# Mutating a nanobody against a Streptomyces glyoxalase/bleomycin resistance protein/dioxygenase

Target sequence: MARMETNRADDIGGGCGADEEVIPVLRVADAAVAVAWYARLGFVQQWEHRFEPGLPVFTEVARGRVRLFLSEHMGDARPDTLVHLRVTDLDAVAAEFGAEPEEQPWGRETELRDPDGNRLRVGSVDG

Starting nanobody sequence: DVQLVESGGGLVQAGGSLRLSCAASGFTFSDDAMYWGRQAPGKGREWVSGIDIDDSDTAYASSVKGRFTISRDNAKNTLYLQMNNLKPEDTALYYCVKVDPISYSRDNPPKYIYYWGQGTQVTVSS

The predicted pose of the binder on its target:
């Protein structure tokens, strides 16, 4: 059986290092409030850390393979961060927030603001 | 050595004002976020306010928002807390705080080192 001779037709082997990731750190004033808000987007808190009662919290929320860190620590992240999020359930997300996705050249999306002013531009994995 | 030396505490009547200062040395002050923390009698430590490397990024505990103002002078390596409309509940030992992350991990919470000064006492009489 002959195959097309590209010599590297499926050799984008950089995909073999596919466990590399980027985890945004978002500045939040109150992690418990933020965790509740991100839960409406389907994120589930994975862990939280507080050195002593009354000190700042650092926490992870995750939705599938998508991970975000939420930090009450100043200097970890700056406020008003923009993150683009692609989901499989854009219409359900939009309904939860009473939003109407708008058509863009790259696909449908809606922009949400968390309680701290961080912006999530939520689009569909399918475009 | 990180050194944080607070001053400006004292006895004040309710409704009064105080300005706290923190002289910092032993690190590059302008590169670090800084905090004020406090500890009331019989209670644990709590954060009061934080400021990033410049004055445009600040945060406050809800109990002090609108009454306290954090600021910094990077040229003088000094952190400030202006406290207005003081209440008896504000009575505490006030600390200048530097927080350093020492590790981040995918699967574990980050670890931080908290450097606290010796504190300056604020006592608010009713």
């Amino acid at each position: 059986m002959a195959r097309m001779e590209t010599n590297r037709a499926d050799d984008i082997g950089g995909g073999c290092g596919a466990d590399e990731e980027v985890i945004p750190v978002l500045r939040v004033a109150d992690a418990a409030v933020a965790v509740a808000w991100y839960a409406r987007l389907g994120f589930v808190q994975q862990w939280e850390h507080r050195f002593e009662p009354g000190l700042p919290v650092f926490t992870e929320v995750a939705r599938g393979r998508v991970r975000l860190f939420l930090s009450e620590h100043m200097g970890d992240a700056r406020p008003d961060t923009l993150v683009h999020l692609r989901v499989t359930d854009l219409d359900a997300v939009a309904a939860e927030f009473g939003a109407e996705p708008e058509e863009q050249p790259w696909g449908r999306e809606t922009e949400l603001r968390d309680p701290d002013g961080n912006r999530l531009r939520v689009g569909s994995v399918d475009g | 050595d990180v050194q944080l030396v607070e001053s400006g505490g004292g006895l004040v009547q309710a409704g009064g004002s105080l300005r706290l200062s923190c002289a910092a040395s032993g690190f590059t002050f302008s590169d670090d976020a800084m905090y004020w923390g406090r500890q009331a009698p019989g209670k644990g430590r709590e954060w009061v306010s934080g400021i990033d490397i410049d004055d445009s990024d600040t945060a406050y505990a809800s109990s002090v928002k609108g009454r306290f103002t954090i600021s910094r002078d990077n040229a003088k390596n000094t952190l400030y807390l202006q406290m207005n409309n003081l209440k008896p509940e504000d009575t505490a030992l006030y600390y200048c705080v530097k927080v350093d992350p020492i590790s981040y991990s995918r699967d574990n919470p980050p670890k931080y080192i908290y450097y606290w000064g010796q504190g300056t006492q604020v006592t608010v009489s009713s």

The site on this glyoxalase/bleomycin resistance protein/dioxygenase combined strand residues (Trp47, His49, Phe58) with two loop stretches, Phe51 to Pro56 and His73 to Pro79. The starting binder placed CDR1 and CDR2 around target Met74 and Arg78, laid CDR3 across the aromatic residues, and met target Gly54 to Pro56 with two framework tryptophans.

All structures and changes in binding were computed from predicted interfaces, not measured. Numbering is sequential along each chain and follows no antibody scheme.

## Mutant 1: R106K

The model said R106K left the interface intact. Neither arginine nor lysine at this CDR3 position touched the target steadily, and the swap conserved charge. Elsewhere, binder Asp54 lost its salt bridge to target Arg78 at no evident cost. The starting design remained the current lead.

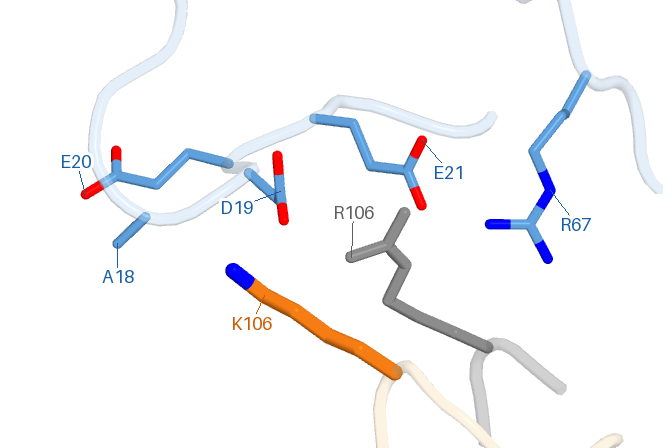
R106K near target Asp19, Glu20 and Arg67, with the old side chain gray, the new one orange and target residues blue. These views use one predicted model apiece and draw its polar contacts as dashes; the discussion ignores those that don't recur across predictions.

## Mutant 2: D52Y/D57Y/D107N

The D52Y/D57Y/D107N variant was predicted to bind about as tightly as the current lead and was not kept. In CDR2, Tyr52 traded a salt bridge with target Arg78 for packing on Met74 and Ala77 to Pro79, plus hydrogen bonds to that loop's backbone. Binder Tyr57 still rested on target Met74 and Pro79, while CDR3 position 107 had no steady partner. Gains and losses may have cancelled.

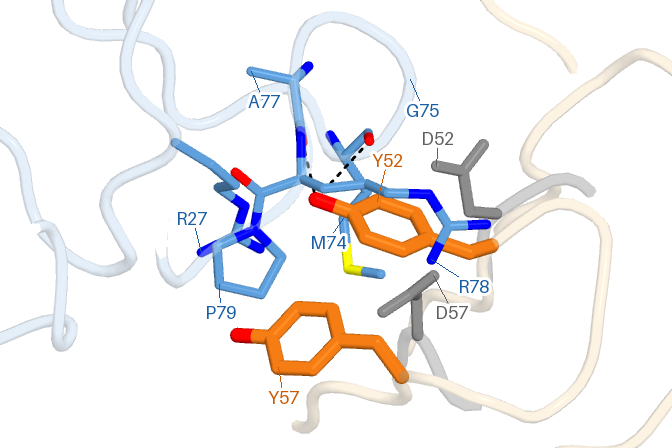
D52Y and D57Y beside target Met74, Ala77, Arg78 and Pro79.

## Mutant 3: D107E

The binder with D107E was modelled as a hit comparable to the current lead, which stayed in place. Lengthening this CDR3 acid kept its charge and brought no lasting target contact.

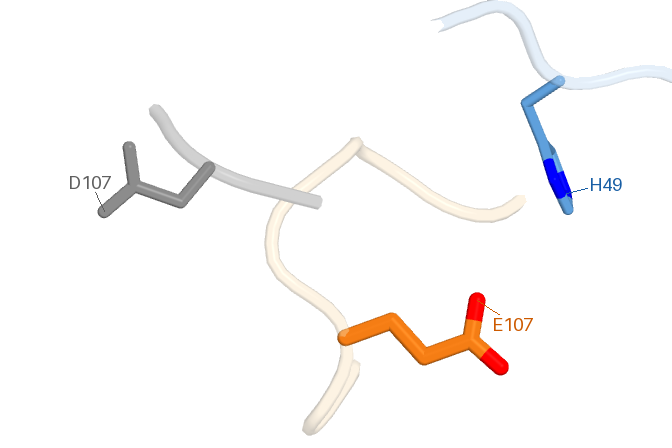
D107E near target His49, with the old binder laid onto the new pose.

## Mutant 4: D52N

In the modelled complex, D52N was an affinity-enhancing change. This CDR2 residue gave up its salt bridge to target Arg78, instead packing against Met74 and hydrogen-bonding to its backbone. Binder Ala59 also came to rest on that methionine. An amide can donate a hydrogen bond where a carboxylate cannot, which may explain the gain. This mutant became the current lead.

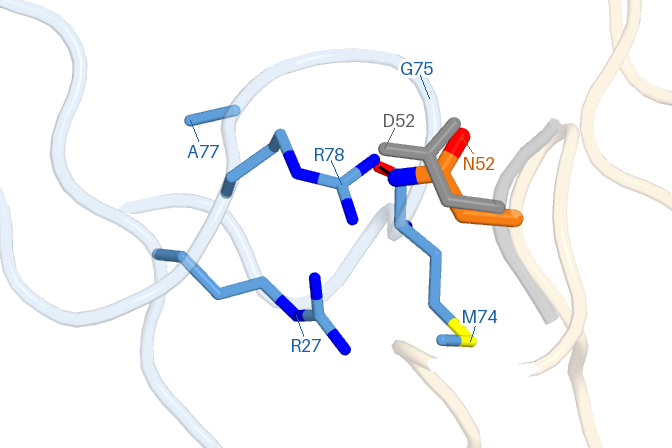
D52N beside target Met74, Gly75 and Arg78.

## Mutant 5: I53L

Carrying I53L, the nanobody was predicted to be a weaker binder than the current lead. Ile53 in CDR2 had only grazed target Arg78, and leucine held no contact. So small a difference did not explain the decline. The mutation was dropped.

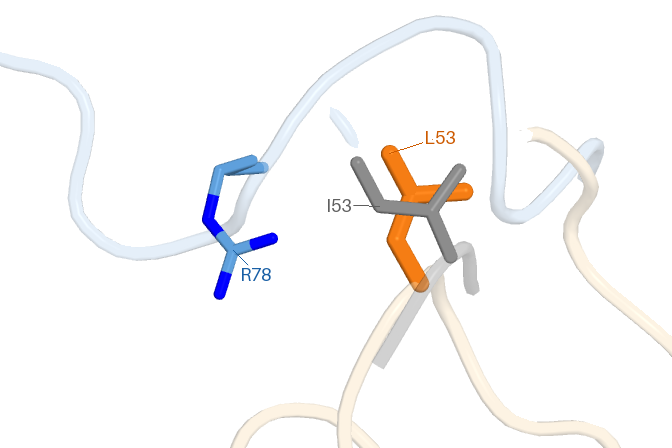
I53L near target Arg78.

## Mutant 6: Y104W/Y112R/Y114E

With Y104W/Y112R/Y114E, recognition of the target was expected to deteriorate, and the mutant was discarded. In the current lead's CDR3, Tyr104 lay against target Phe69. Binder Tyr112 contacted target His49, Phe58 and His73 and hydrogen-bonded to Asp76, while binder Tyr114 covered target Phe51 and Leu55 and hydrogen-bonded to His73.

The mutant could not be placed reliably, so its contacts were unknown. Putting charges against this largely aromatic surface was a plausible cause, but no single mutation could be blamed.

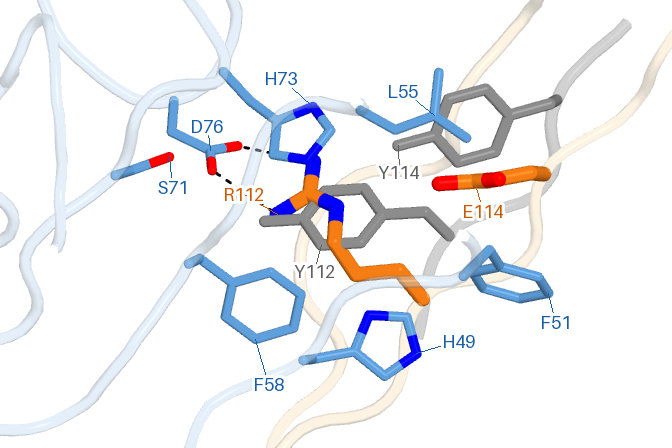
Y112R and Y114E with target Phe51, Leu55, Phe58, His73 and Asp76.

## Mutant 7: N52W

The model said N52W weakened the interface. Tryptophan spread over target Met74, Gly75 and Arg78 but lacked asparagine's hydrogen bond to the backbone. Binder Asp54 lost its salt bridge to target Arg78, and binder Tyr114 its hydrogen bond to target His73. The added packing apparently did not repay these polar losses, and Asn52 stayed.

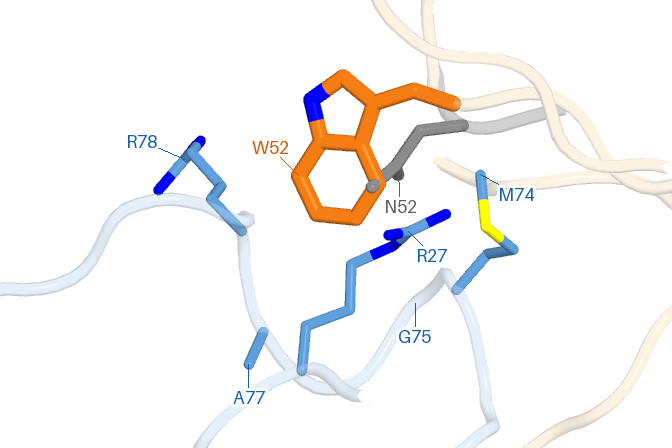
N52W beside target Met74, Gly75 and Arg78.

## Mutant 8: I51M/S56Q/D57I

The I51M/S56Q/D57I variant was computed to bind less tightly than the current lead and was set aside. In CDR2, position 51 still only brushed target Met74, and Gln56 lost serine's hydrogen bond to target Arg78. Binder Ile57 lay against target Arg78 and Pro79, without aspartate's salt bridge to Arg27 or its Met74 contact. Losing polar links to both arginines probably contributed.

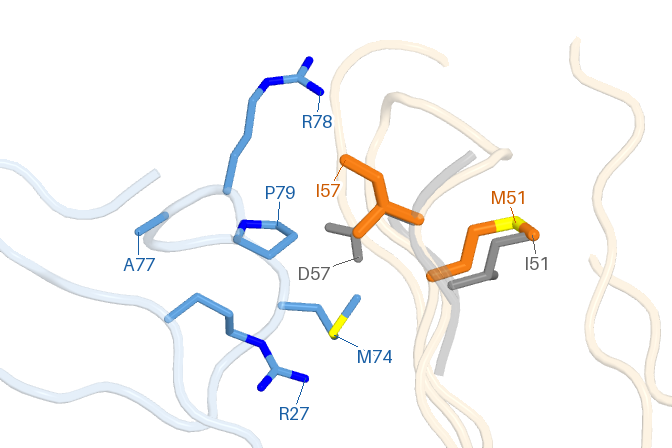
D57I and I51M with target Arg27, Met74, Arg78 and Pro79.

## Mutant 9: A59D

The binder with A59D was a predicted match for the current lead. Either side chain at this CDR2 position leaned on target Met74, and the added charge formed no salt bridge. Ala59 was retained.

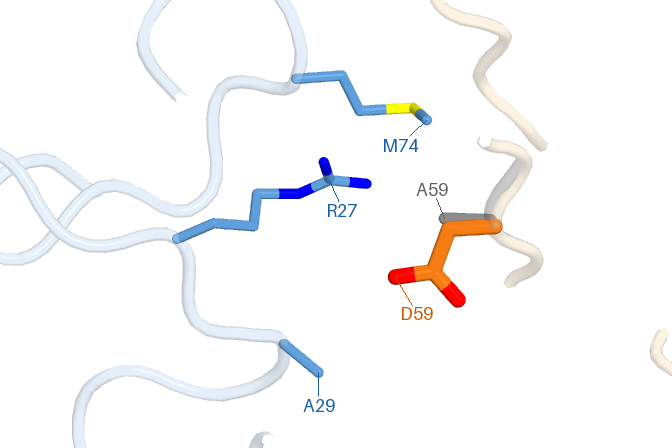
A59D near target Arg27, Ala29 and Met74.

## Mutant 10: N52D/D55G/S103P

For the binder in the computed complex, N52D/D55G/S103P was affinity-reducing and was not kept. Restoring Asp52 removed the hydrogen bond and most packing with target Met74, and binder Asp54 lost its salt bridge to target Arg78. Binder positions 55 and 103 had no steady contacts before or after. The result agreed with mutant 4, although glycine and proline could also have altered the loops.

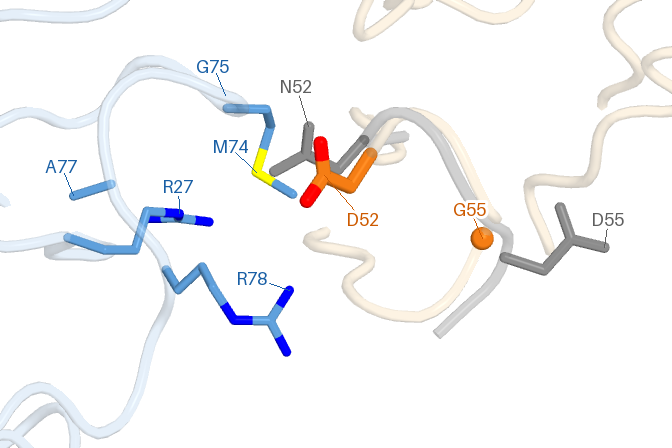
N52D and D55G with target Met74, Gly75 and Arg78.

## Mutant 11: Y112H

Carrying Y112H, the nanobody was predicted to be a stronger binder, and it became the current lead. The smaller CDR3 ring still met target Phe58 and His73 and hydrogen-bonded to Asp76, while binder Lys111 took over the contact with target His49. Binder Asp57, Ala59 and Pro110 lost some packing. Histidine may have fitted this partly polar spot better, but the contacts alone did not explain the gain.

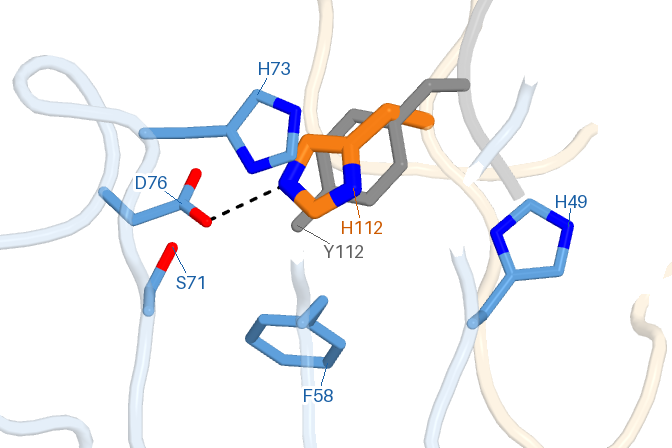
Y112H among target His49, Phe58, His73 and Asp76.

## Mutant 12: Y35H/V99I/I102V

Once Y35H/V99I/I102V was made, predicted recognition of the target improved, and all three mutations entered the current lead. In CDR1, His35 stayed on target Met74 but lost tyrosine's hydrogen bonds to that loop's backbone. In CDR3, Ile99 packed against target His73, which valine had scarcely reached. Binder Val102, unlike the isoleucine before it, settled on target Phe58 and Asp76, hydrogen-bonding to the latter through its backbone.

Among other shifts, binder Tyr104 gained a hydrogen bond to target Arg67, while binder Pro109 and Lys111 lost packing. A better-seated CDR3 was a possible explanation, though no mutation was tested alone.

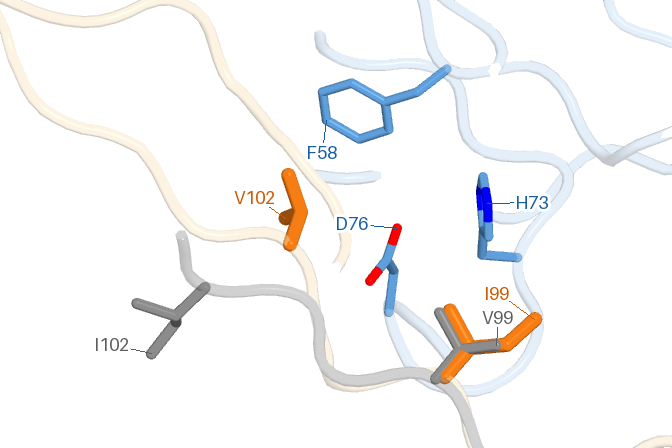
I102V and V99I with target Phe58, His73 and Asp76, the old binder laid onto the new pose.

## Mutant 13: Y114R

The model said Y114R greatly weakened the interface. This CDR3 arginine kept target Phe51 and gained a salt bridge to Glu52, but lost the Leu55 packing and His73 hydrogen bond. The binder's framework Trp47 also lost its backbone hydrogen bond with target Gly54 and its contact with Pro56. The tyrosine, which was retained, probably helped seat this loop against the framework.

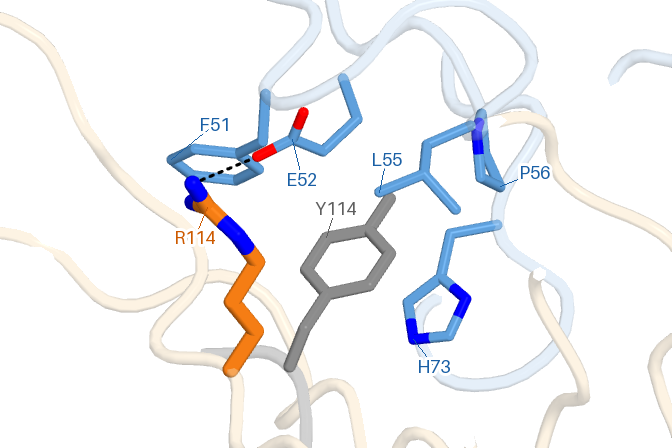
Y114R beside target Phe51, Glu52, Leu55 and His73.

## Mutant 14: I53D/D54N/T58I/I113N

The I53D/D54N/T58I/I113N variant was predicted to bind more tightly than the current lead, which it replaced. In CDR2, Asp53 took over the salt bridge to target Arg78, and binder Asn54 hydrogen-bonded to the same arginine. Binder position 58 still only skimmed target Met74, and CDR3 position 113 remained unengaged.

Binder Asp57 gained packing on target Met74 but lost a salt bridge to Arg78. Binder His35 lost its packing on that methionine, and Asn52 its hydrogen bond. The new pairing around target Arg78 may have outweighed these losses, but the four mutations were not separated.

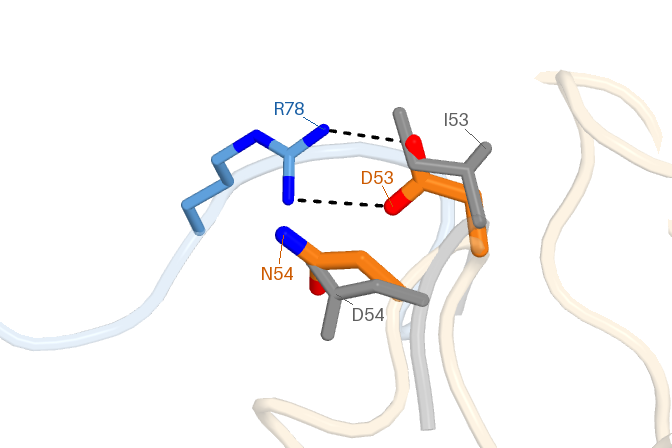
D54N and I53D beside target Arg78.

## Mutant 15: G50Y/D53T/I58Y

The binder with G50Y/D53T/I58Y was modelled as a far weaker hit than the current lead and was discarded. In CDR2, Tyr50 pressed on target Met74 and Gly75, Thr53 lost the salt bridge to target Arg78, and Tyr58 found no stable partner. The pose shifted, and despite new packing elsewhere, binder Trp47 lost its hold on target Gly54 and Leu55. Bulk replacing glycine, the lost charge, or both could have been responsible.

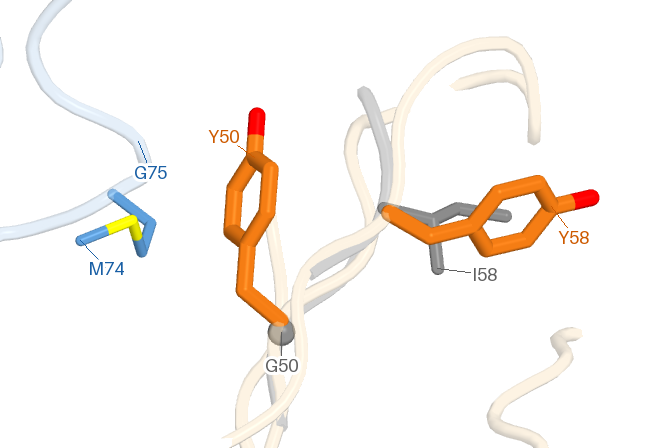
G50Y and I58Y with target Met74 and Gly75, the old binder laid onto the new pose.

## Mutant 16: D57N

In the predicted complex, D57N was an affinity-reducing change. The CDR2 asparagine kept target Met74 and Pro79 and touched Arg27, but could not form aspartate's salt bridge with it. Renewed packing of binder His35 and Ala59 on target Met74 did not compensate. Since shape hardly changed, the charge seemed to matter, and Asp57 stayed.

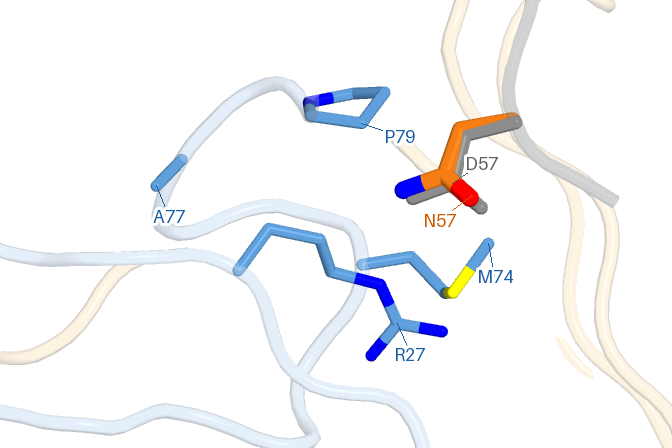
D57N beside target Arg27, Met74 and Pro79.

## Mutant 17: N54D/P101R/V102F/Y114D

Carrying N54D/P101R/V102F/Y114D, the nanobody was expected to be a much weaker binder than the current lead, and it was dropped. Binder Asp54 regained a salt bridge to target Arg78, while position 101 stayed at the fringe of target Gly75 and Asp76. Binder Phe102 met target Phe51 and Phe58 but lost the hydrogen bond to Asp76. Binder Asp114 left target Phe51 and brought a negative charge close to Glu52.

The pose moved, binder Arg45 lost its salt bridge to target Glu52, and binder His112 came off target Phe58 and His73. Repulsion and crowding were plausible causes that could not be disentangled.

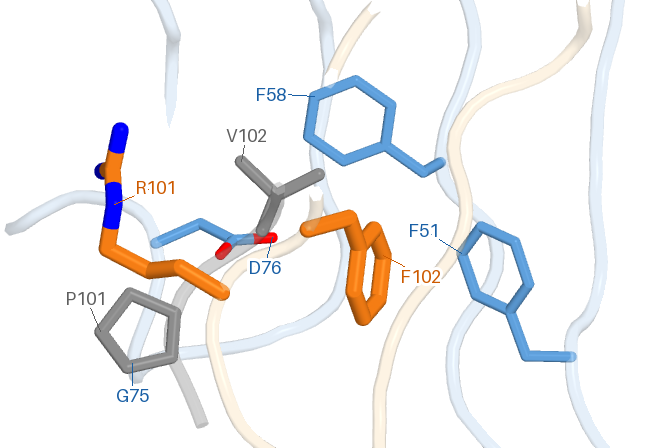
V102F and P101R with target Phe51, Phe58, Gly75 and Asp76.

## The final design

Mutant 14 was the best overall, with a confidently modelled interface and far better predicted binding than the start. It carried Y35H/N52/I53D/D54N/T58I/V99I/I102V/Y112H/I113N, with the asparagine at 52 coming from D52N.

Final sequence: DVQLVESGGGLVQAGGSLRLSCAASGFTFSDDAMHWGRQAPGKGREWVSGINDNDSDIAYASSVKGRFTISRDNAKNTLYLQMNNLKPEDTALYYCVKIDPVSYSRDNPPKHNYYWGQGTQVTVSS

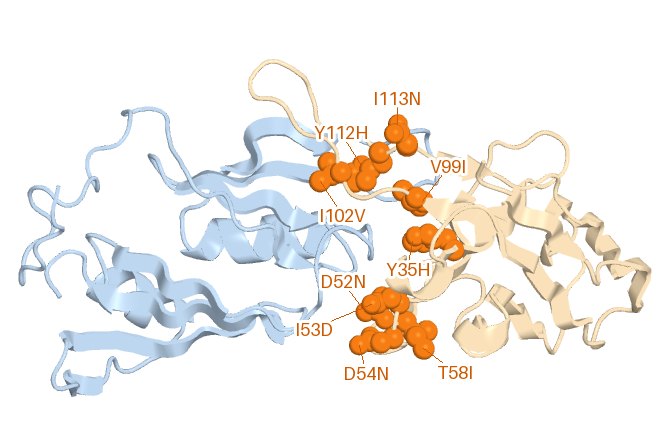
The final complex, with the target pale blue, the binder pale orange and side chains that differ from the start as orange spheres.

## What this target wants from a binder

The predictions favored compact polar residues in CDR2: an acid at 57 for target Arg27, Asp53 with Asn54 for target Arg78, and asparagine over aspartate or tryptophan at 52. In CDR3 they favored histidine at 112 and, as part of a group, valine at 102, both meeting target Phe58 and Asp76. Binder Tyr114 and framework Trp47 and Trp116 supplied aromatic cover for the target's Phe51 to Pro56 loop. Binder Tyr104 met target Arg67 and Phe69, and binder Arg45 and Arg106 paired with target Glu52 and Asp19, although lysine had served as well at 106 in the starting design.

The predictions disfavored charge at binder position 114 and removing the acid at 57 once it paired with target Arg27. Bulky rings at 50 and 102 were suspect, though tested only in combinations. New salt bridges or packing did not rescue mutants that loosened the framework's hold on the target loop.